User: The target is a bacterial phospholipase, or possibly one domain of it: MINRTTCLIAALLFTTAVNALAQDYNMYEHGSYIHKKDTLPYRILFPEHFDPNQKYPLVFVLHGSGERGNDNKSQLVHGGQLFLQVRYREKFPAIVVFPQCPADGSWSNRVIEKDANGKEKQLFRVGGEPTPAMRMLLGCVDQFLDKPFVDKHRVYIGGLSNGGMGTFEILRRKPDVFAAAFAICGGDNTRNAKIYAQKVPMWIFHGEKDDVVLYQHSLIMVDAIKAAGGHPKFTLYANDGHNSWDDAFAEPDLLPWLFGNSK

The binder starts as this nanobody: EVQLVESGGGVVQPGGSLRLSCAASGSTISTYIMAWYRQAPGKQRELVALITPGGITSSADSVKGRFTISRVNAKDTVYLQMNSLRPEDTALYYCYMINVFSSPGPDYWGQGTLVTVSS

Modelled complex:
């Protein structure tokens, strides 16, 4: 009797779990930011029991170069499941936006050069014009800030790889907007640290074995932010390569830390 | 000019059913969140049910399992199927069209349709 009841309960739970996974990304609505002739597609998750007459935290998440395109789907592959977890939806009701960079674009205005062996180097600017994708992202952020259901004291941003670099870049371009940020396997020019070091709490992540974006890029930014009066969190994964976003998004304290900050 | 016109309200016995309709003109609804609100005499307006462009729905606990919101974008129309009606469902029901995704612009309210549940 107990074994039959346990089997029936297990079968029911398994069926429910499979159905939930099949619909998870369908919870992200399709949207776009349009300016003149340009379009920045995004996926957007509304809080459970969304009421447009209430104010909610707002999170932007920037994908890496591998998720660029125009399918308005691939940008959810890394980090999209995190915000769908029931415990987080219940504890941290929020609006979460995943914009998608065009296939030929970049969030960051960094320059990639190749060395004599064909290996790529990341060269970060002090200033410079934003890329077309970053210009569209800046406008997209401004448009959301004007919505009455957005709590301007609780706006957050994070990203991975090129999106991690874009996270640093948008912080220097909008240092008064974000209450906290996280950057995964990214970087910036250390001379920019003073712009956001004392204004935006940051959690910076990197894989020590990352051979695409060397972890030293994050390490020098941590040091530069500290030197400029900031108190960044830093997590270095000894065994991760250019995939540290898997471990970073699995950190049990990431969302509690993020949503615990306000301006 | 964008207009929302509600219809389908009326007087019904407890346990009965009604279907409310909201037809939009002057705009399509395909990119908007659509909602039904209600206001009983002397009370604040409250959210009843909401439906996103992709068809994700949400409803108030007081109506969950009894009311179903749906949309037909090709007709620019939103529906509220109300089953197992109770006297406390008596209210003026408003259609609401919410601007979330596009350039700045207003939200739109309908004029409302009255639902009375009484014996």
């Amino acid at each position: 009797m107990i074994n039959r009841t346990t089997c029936l309960i297990a079968a029911l739970l398994f069926t429910t779990a499979v159905n939930a996974l099949a619909q998870d990304y369908n919870m992200y609505e399709h949207g776009s930011y349009i300016h003149k002739k340009d379009t920045l597609p995004y996926r957007i998750l509304f809080p459970e029991h969304f009421d447009p007459n209430q104010k909610y935290p707002l999170v932007f998440v920037l994908h890496g170069s591998g998720e660029r395109g125009n399918d308005n789907k691939s940008q959810l592959v890394h980090g999209g499941q995190l915000f769908l977890q029931v415990r987080y939806r219940e504890k941290f009701p929020a609006i979460v936006v995943f914009p998608q960079c065009p296939a030929d674009g970049s969030w960051s205005n960094r320059v990639i050069e190749k060395d004599a062996n064909g290996k790529e180097k990341q060269l970060f600017r002090v200033g410079g014009e934003p890329t077309p994708a970053m210009r569209m992202l800046l406008g997209c952020v401004d448009q959301f800030l004007d919505k009455p259901f957005v709590d301007k004291h609780r706006v957050y941003i994070g990203g991975l790889s090129n999106g991690g670099m874009g996270t640093f870049e948008i912080l220097r371009r909008k240092p008064d907007v974000f209450a906290a940020a996280f950057a995964i396997c990214g970087g910036d020019n250390t001379r920019n640290a003073k712009i956001y070091a004392q204004k935006v709490p940051m959690w910076i992540f990197h894989g020590e074995k990352d051979d695409v974006v060397l972890y030293q890029h994050s390490l020098i930014m941590v040091d530069a932010i500290k030197a400029a009066g900031g108190h960044p969190k830093f997590t270095l994964y000894a065994n991760d390569g250019h995939n540290s976003w898997d471990d970073a998004f699995a950190e049990p304290d990431l969302l509690p830390w993020l949503f615990g900050n306000s301006k | 000019e964008v207009q929302l016109v509600e219809s389908g309200g009326g007087v019904v016995q407890p346990g009965g059913s009604l279907r409310l309709s909201c037809a939009a003109s002057g705009s399509t609804i395909s990119t908007y969140i659509m909602a039904w609100y209600r206001q009983a005499p002397g009370k604040q307006r409250e959210l009843v049910a909401l439906i996103t462009p992709g068809g994700i729905t949400s409803s108030a606990d007081s109506v969950k399992g009894r009311f179903t919101i749906s949309r037909v974008n090709a007709k620019d129309t939103v529906y509220l199927q109300m089953n197992s009606l109770r006297p406390e469902d008596t209210a003026l029901y408003y259609c609401y069209m919410i601007n979330v995704f596009s350039s700045p612009g207003p939200d739109y309210w309908g004029q409302g349709t009255l639902v009375t549940v009484s014996s």

Where does it sit?

Expert: It covers a hydrophobic patch formed by the target's Ile44, Phe46, Phe50, Pro52 and Phe149, bordered by polar residues such as Glu29, Asp51, Asn53 and Gln143. Binder loops CDR2 and CDR3 supply most contacts, with help from CDR1 and the framework. Numbering is sequential along each chain, without an antibody scheme. Every structure and outcome here is a model's prediction, and none is an experimental measurement.

User: What does T52I+P104G do to the starting design?

Expert: This mutant ranks lower, and the model cannot place it confidently. Binder Thr52 hydrogen-bonds to target Glu29, which an isoleucine side chain cannot do. Binder Pro104 only grazes target Gln143, but glycine may loosen CDR3, so either change could be responsible.

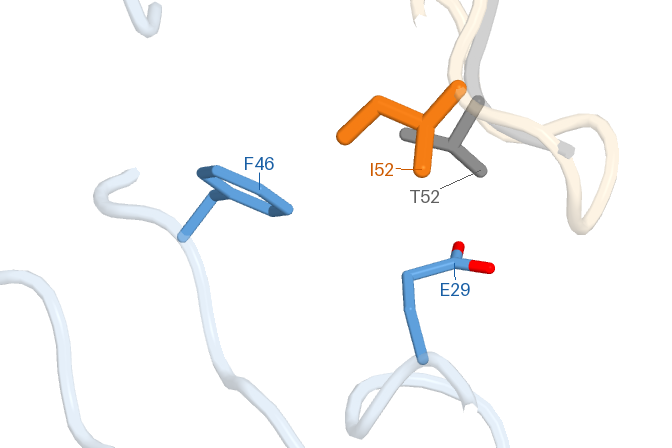
T52I beside target Glu29 and Phe46, with the old side chain gray, the new one orange and target residues blue. Throughout, dashed lines are the polar contacts of just the one model drawn; the text goes by what most predictions agree on, which may be fewer bonds.

User: How about S58N+V100L?

Expert: It is far less likely to bind, by the model, and has no reliable pose. Binder Val100 rests against target Phe46 and Phe149, where the longer leucine may not fit. Binder Ser58 merely brushes target His49, making it the weaker suspect.

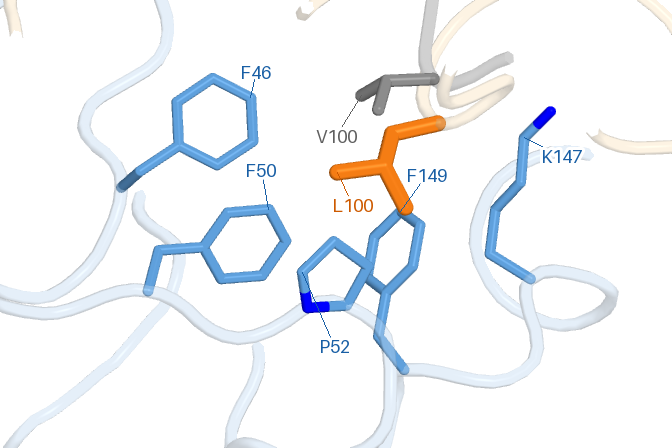
V100L, overlaid on the earlier pose, with target Phe46, Phe50 and Phe149.

User: And S58G+V100T+P104T?

Expert: It underperforms badly in silico, with its placement uncertain. Threonine has valine's shape but would bring a hydroxyl to the target's aromatic patch, probably at a cost. Binder positions 58 and 104 change too, so that cause is unproven.

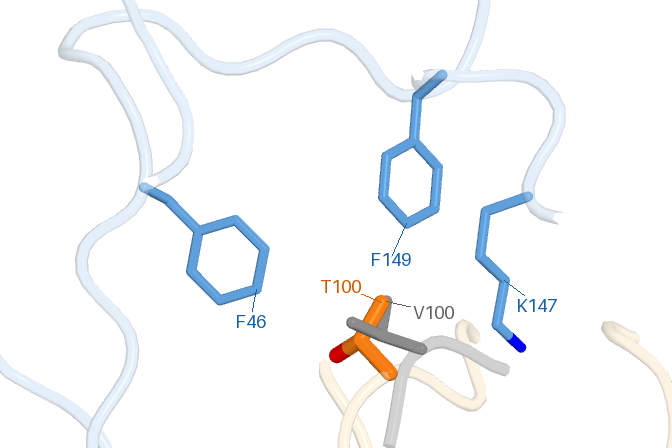
V100T with target Phe46, Lys147 and Phe149.

User: What happens with S103L+G105T in CDR3?

Expert: The pair is predicted to be damaging, and no dependable pose emerges. Binder Ser103 only skims target Gln143 and Gly105 has no lasting contact, so lost contacts explain little. Larger side chains may restrict the loop's shape.

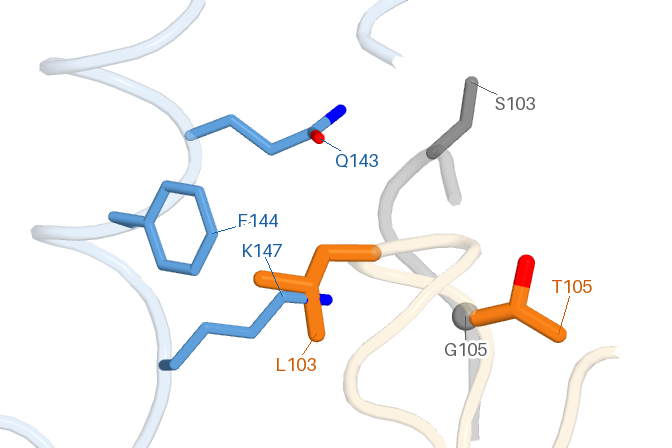
S103L+G105T, overlaid on the earlier pose, with target Gln143, Phe144 and Lys147.

User: What about N99P+S102H in the same loop?

Expert: It is predicted to stabilize the complex greatly, and becomes the current lead. Binder Asn99 hardly reaches target Lys147, whereas Pro99 hydrogen-bonds to it through the backbone. Binder His102 keeps the backbone bond to target Gln143, adds hydrogen bonds to Ser32, one between backbones, and packs against Ile34. Binder Ile98 also gains target Pro148 and Phe149, while binder Phe101 leaves target Phe46. Proline may preshape the loop, though the two changes share the credit.

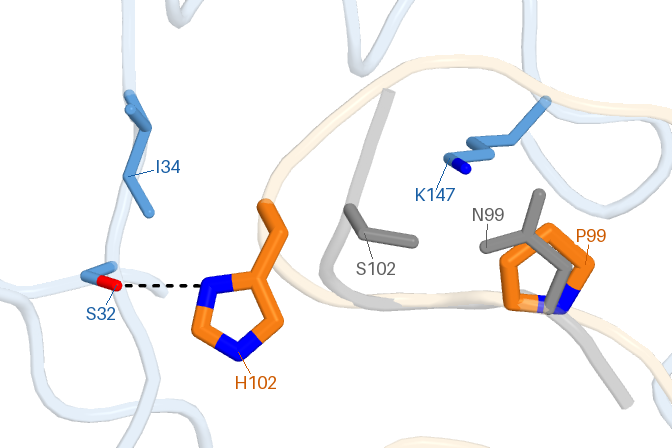
N99P+S102H with target Ser32, Ile34 and Lys147.

User: From there, how does G54W+F101M fare?

Expert: It ranks far below the current lead and finds no convincing pose. Binder Gly54 hydrogen-bonds through its backbone to target Glu29, and tryptophan may crowd that turn. Methionine also removes the binder ring lying against target His30, Gly31, Tyr42 and Ile44.

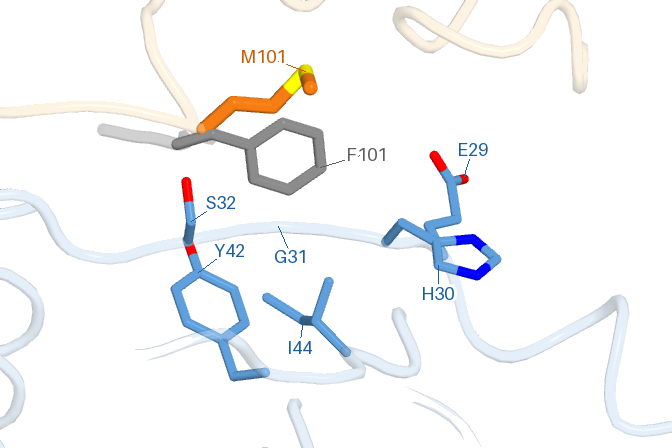
F101M with target His30, Gly31, Tyr42 and Ile44.

User: And Y96M+P99D?

Expert: The model expects it to destabilize the complex severely. Yet binder Met96 still packs against target Pro52, and binder Asp99 keeps the backbone bond to target Lys147. Binder Phe101 shifts toward target Phe46, and binder His102 loses target Ile34. These modest shifts do not readily explain so large a drop.

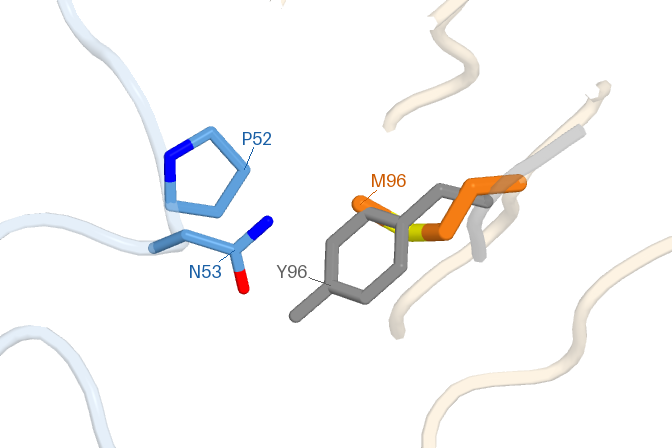
Y96M with target Pro52 and Asn53.

User: What comes of I33A+F101T+D107A?

Expert: It outperforms the current lead in silico and replaces it. Binder Thr101 gives up the ring's packing but makes backbone hydrogen bonds to target Ser32 and Tyr42 and touches Phe46. In CDR1, Ala33 loses isoleucine's contacts with target Phe46 and Phe50, while binder Val100 gains Phe50. Binder Ala107 drops a marginal contact with target Asn53. Smaller side chains may let CDR3 settle closer, but no single change can be credited.

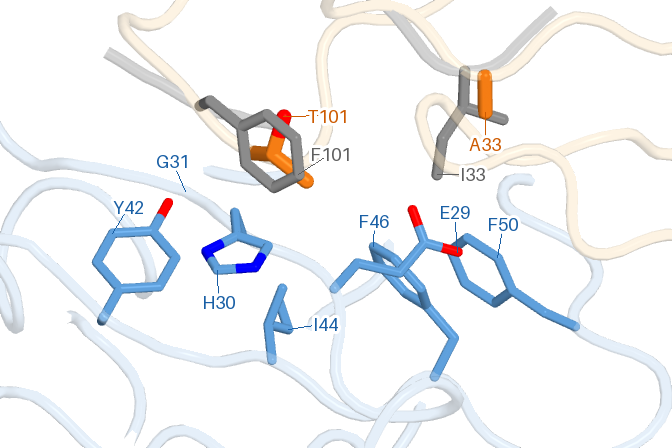
I33A+F101T with target Tyr42, Ile44, Phe46 and Phe50.

User: How does L50K+I56L+T101L compare?

Expert: By the model it is much less likely to bind, and its pose is unresolved. Lysine puts a charge where binder Leu50 meets target Phe50 and Pro52. The leucines reshape binder Ile56, which lies against target Met27 and Glu29, and enlarge position 101. Any of the three could contribute.

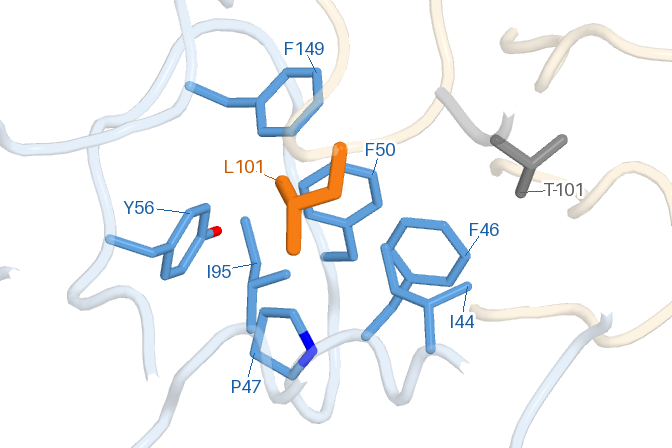
T101L, overlaid on the earlier pose, with target Ile44, Phe46 and Phe50.

User: What about P53G+Y96Q?

Expert: It is predicted to be highly damaging. Binder Tyr96 packs against target Pro52 and hydrogen-bonds to Asn53, while glutamine scarcely reaches either. Binder Ile98 loses target Pro148 and Phe149, and binder Thr101 loses its bond to target Ser32. Position 53 stays marginal beside target Glu29, so the missing ring looks the likelier cause.

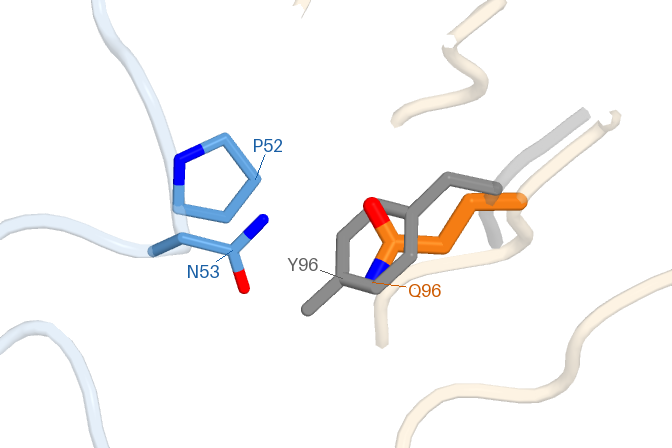
Y96Q with target Pro52 and Asn53.

User: And P53R+V100H+P104I?

Expert: This mutant ranks much lower, with no trustworthy placement. Binder Val100 now sits among target Phe46, Phe50 and Phe149, where histidine is probably too large and polar. The binder also loses two loop-stiffening prolines, including Pro104, which packs against target Gln143.

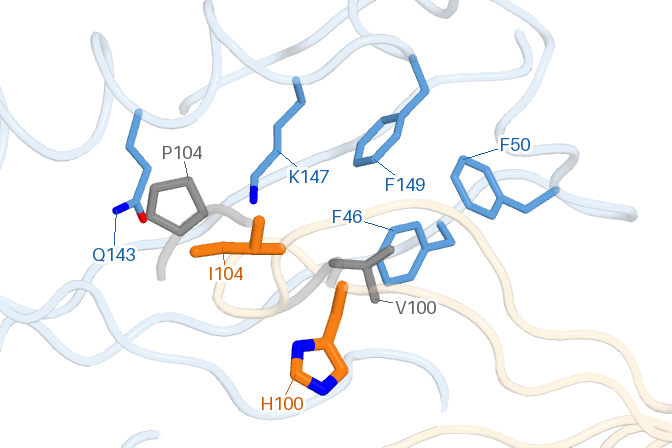
V100H+P104I with target Phe46, Phe50, Gln143 and Phe149.

User: What does H102S+S103W do?

Expert: It underperforms heavily in silico and cannot be positioned with confidence. The changes remove the binder histidine that touches target Gly31 and hydrogen-bonds to Ser32. They also put a bulky ring where binder Ser103 just brushes target Gln143 and Lys147, possibly causing a clash.

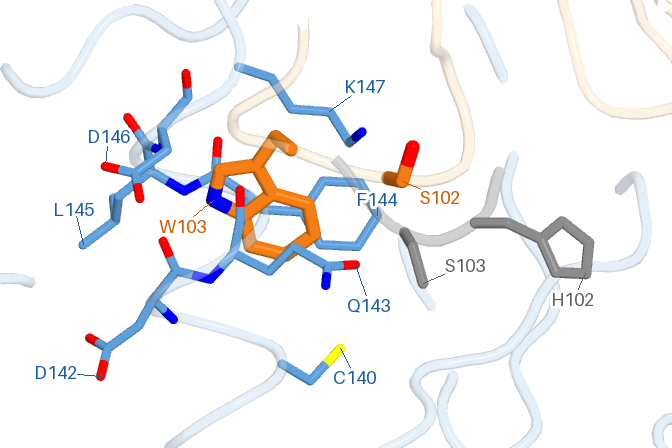
H102S+S103W, overlaid on the earlier pose, with target Gln143, Phe144 and Lys147.

User: How about S59N+I98F?

Expert: It is predicted to destabilize the complex. Binder Phe98 keeps target Pro52 and Phe149 but trades Pro148 for Phe50, while binder position 59 still only grazes target His49. The ring may be too bulky here, though the contacts show no clear defect.

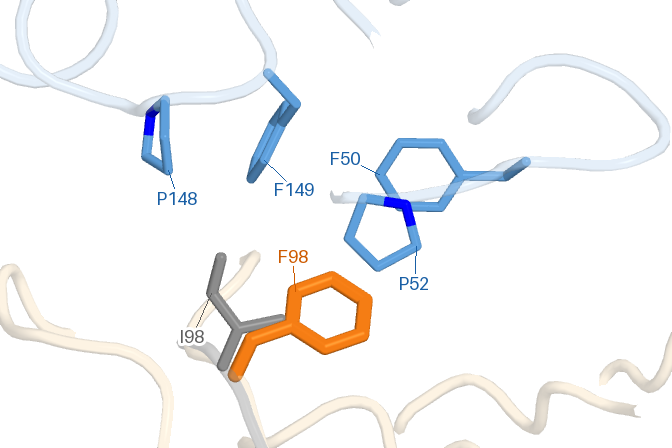
I98F with target Phe50, Pro52, Pro148 and Phe149.

User: And I98V+H102S?

Expert: It is predicted to be advantageous, and is carried forward as the current lead. Binder Val98 keeps target Pro52 and Phe149 but releases Pro148, and binder Tyr96 adds packing against target Asn53. Binder Ser102 only skims target Ser32, Tyr42 and Gln143, so the contacts hardly explain the gain. Histidine appears dispensable here, which points to tryptophan as the trouble in H102S+S103W.

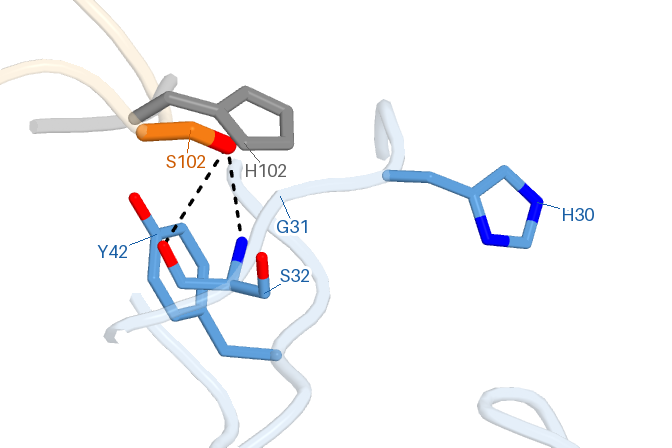
H102S with target His30, Gly31, Ser32 and Tyr42.

User: What happens with P99Y+S102Y?

Expert: It is far less likely to bind, by the model, and lacks a credible pose. Two large rings replace binder Pro99, whose backbone bonds to target Lys147, and the lightly engaged Ser102. They may crowd CDR3 away from the target.

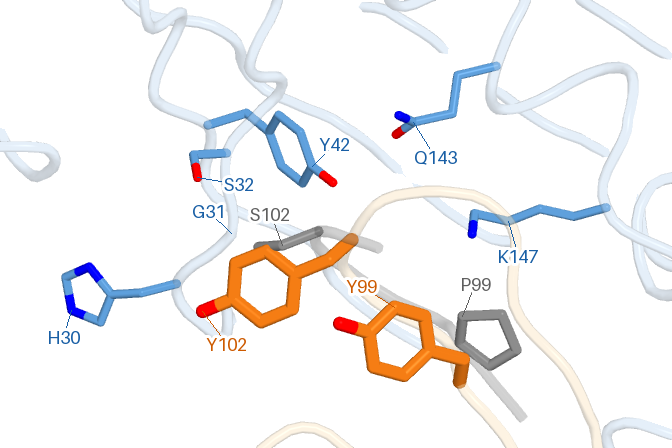
P99Y+S102Y with target Ser32, Tyr42, Gln143 and Lys147.

User: And P99S+S102G at those same positions?

Expert: It is predicted to be tolerated, ranking about level, so the current lead stays. Binder Ser99 keeps the backbone bond to target Lys147 and adds a side-chain bond, and binder Gly102 bonds to that lysine too. Other contacts lapse, including binder Tyr96's hydrogen bond to target Asn53 and binder Thr101's packing against target Phe46. Gains and losses seem to cancel, and proline is apparently not essential.

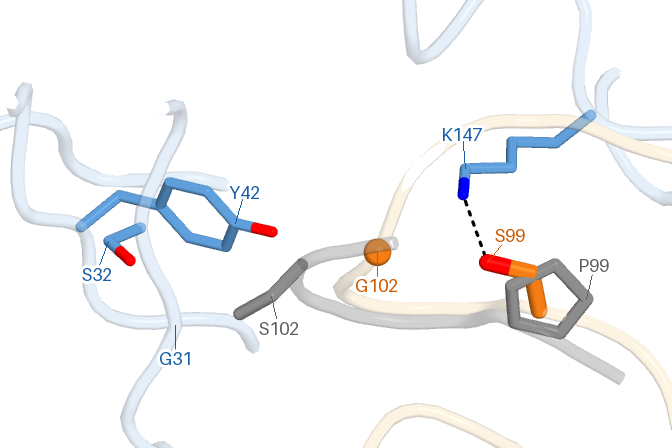
P99S+S102G with target Gly31, Ser32, Tyr42 and Lys147.

User: What about L50D+V98I?

Expert: It ranks far lower, and the model settles on no pose. Isoleucine occupies binder position 98 in earlier leads, so suspicion falls on aspartate, which would bury a charge against target Phe50 and Pro52.

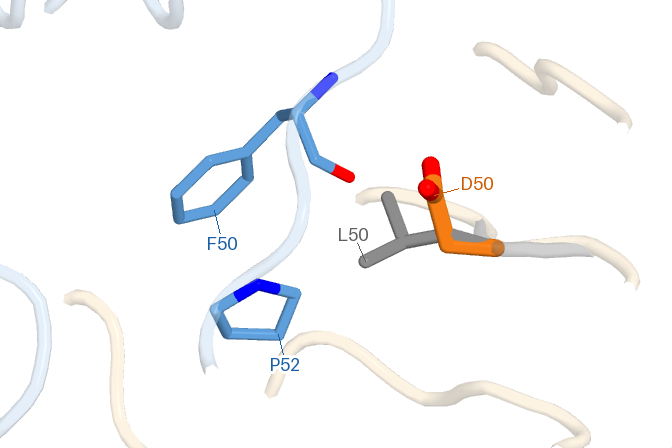
L50D, overlaid on the earlier pose, with target Phe50 and Pro52.

User: Which design is best overall?

Expert: The one reached with I98V+H102S. It differs from the start by I33A+I98V+N99P+F101T+D107A, ranks far higher and has a confidently predicted interface: EVQLVESGGGVVQPGGSLRLSCAASGSTISTYAMAWYRQAPGKQRELVALITPGGITSSADSVKGRFTISRVNAKDTVYLQMNSLRPEDTALYYCYMVPVTSSPGPAYWGQGTLVTVSS

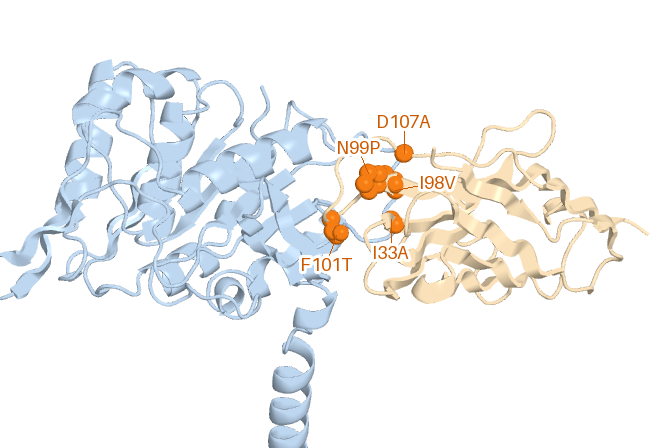
The final complex, with the target pale blue, the binder pale orange and side chains that differ from the start as orange spheres.

User: So what does this target want from a binder?

Expert: The predictions favor modest aliphatic side chains on its hydrophobic patch: binder Val100 against target Phe46, Phe50 and Phe149, with binder Val98 and Leu50 meeting target Pro52. Around the rim they favor hydrogen bonds, from binder Tyr37 to target Asp51 and Asn53, binder Tyr96 to Asn53, and binder Thr52 and the Gly54 backbone to target Glu29. Binder Leu47 and Ile56 add packing against target Asp51 and Met27, respectively.

CDR3 does best with compact residues that present their backbone, with binder Pro99 and Ser103 bonding to target Lys147, and binder Thr101 to target Tyr42. Position 102 accepts serine, glycine or histidine, depending on its neighbors.

The predictions disfavor charge at binder position 50, larger or more polar residues at 100, loss of the ring at 96, and bulky aromatics at 54, 98, 99 or 103. Every mutant combines changes, so each of these preferences is an inference.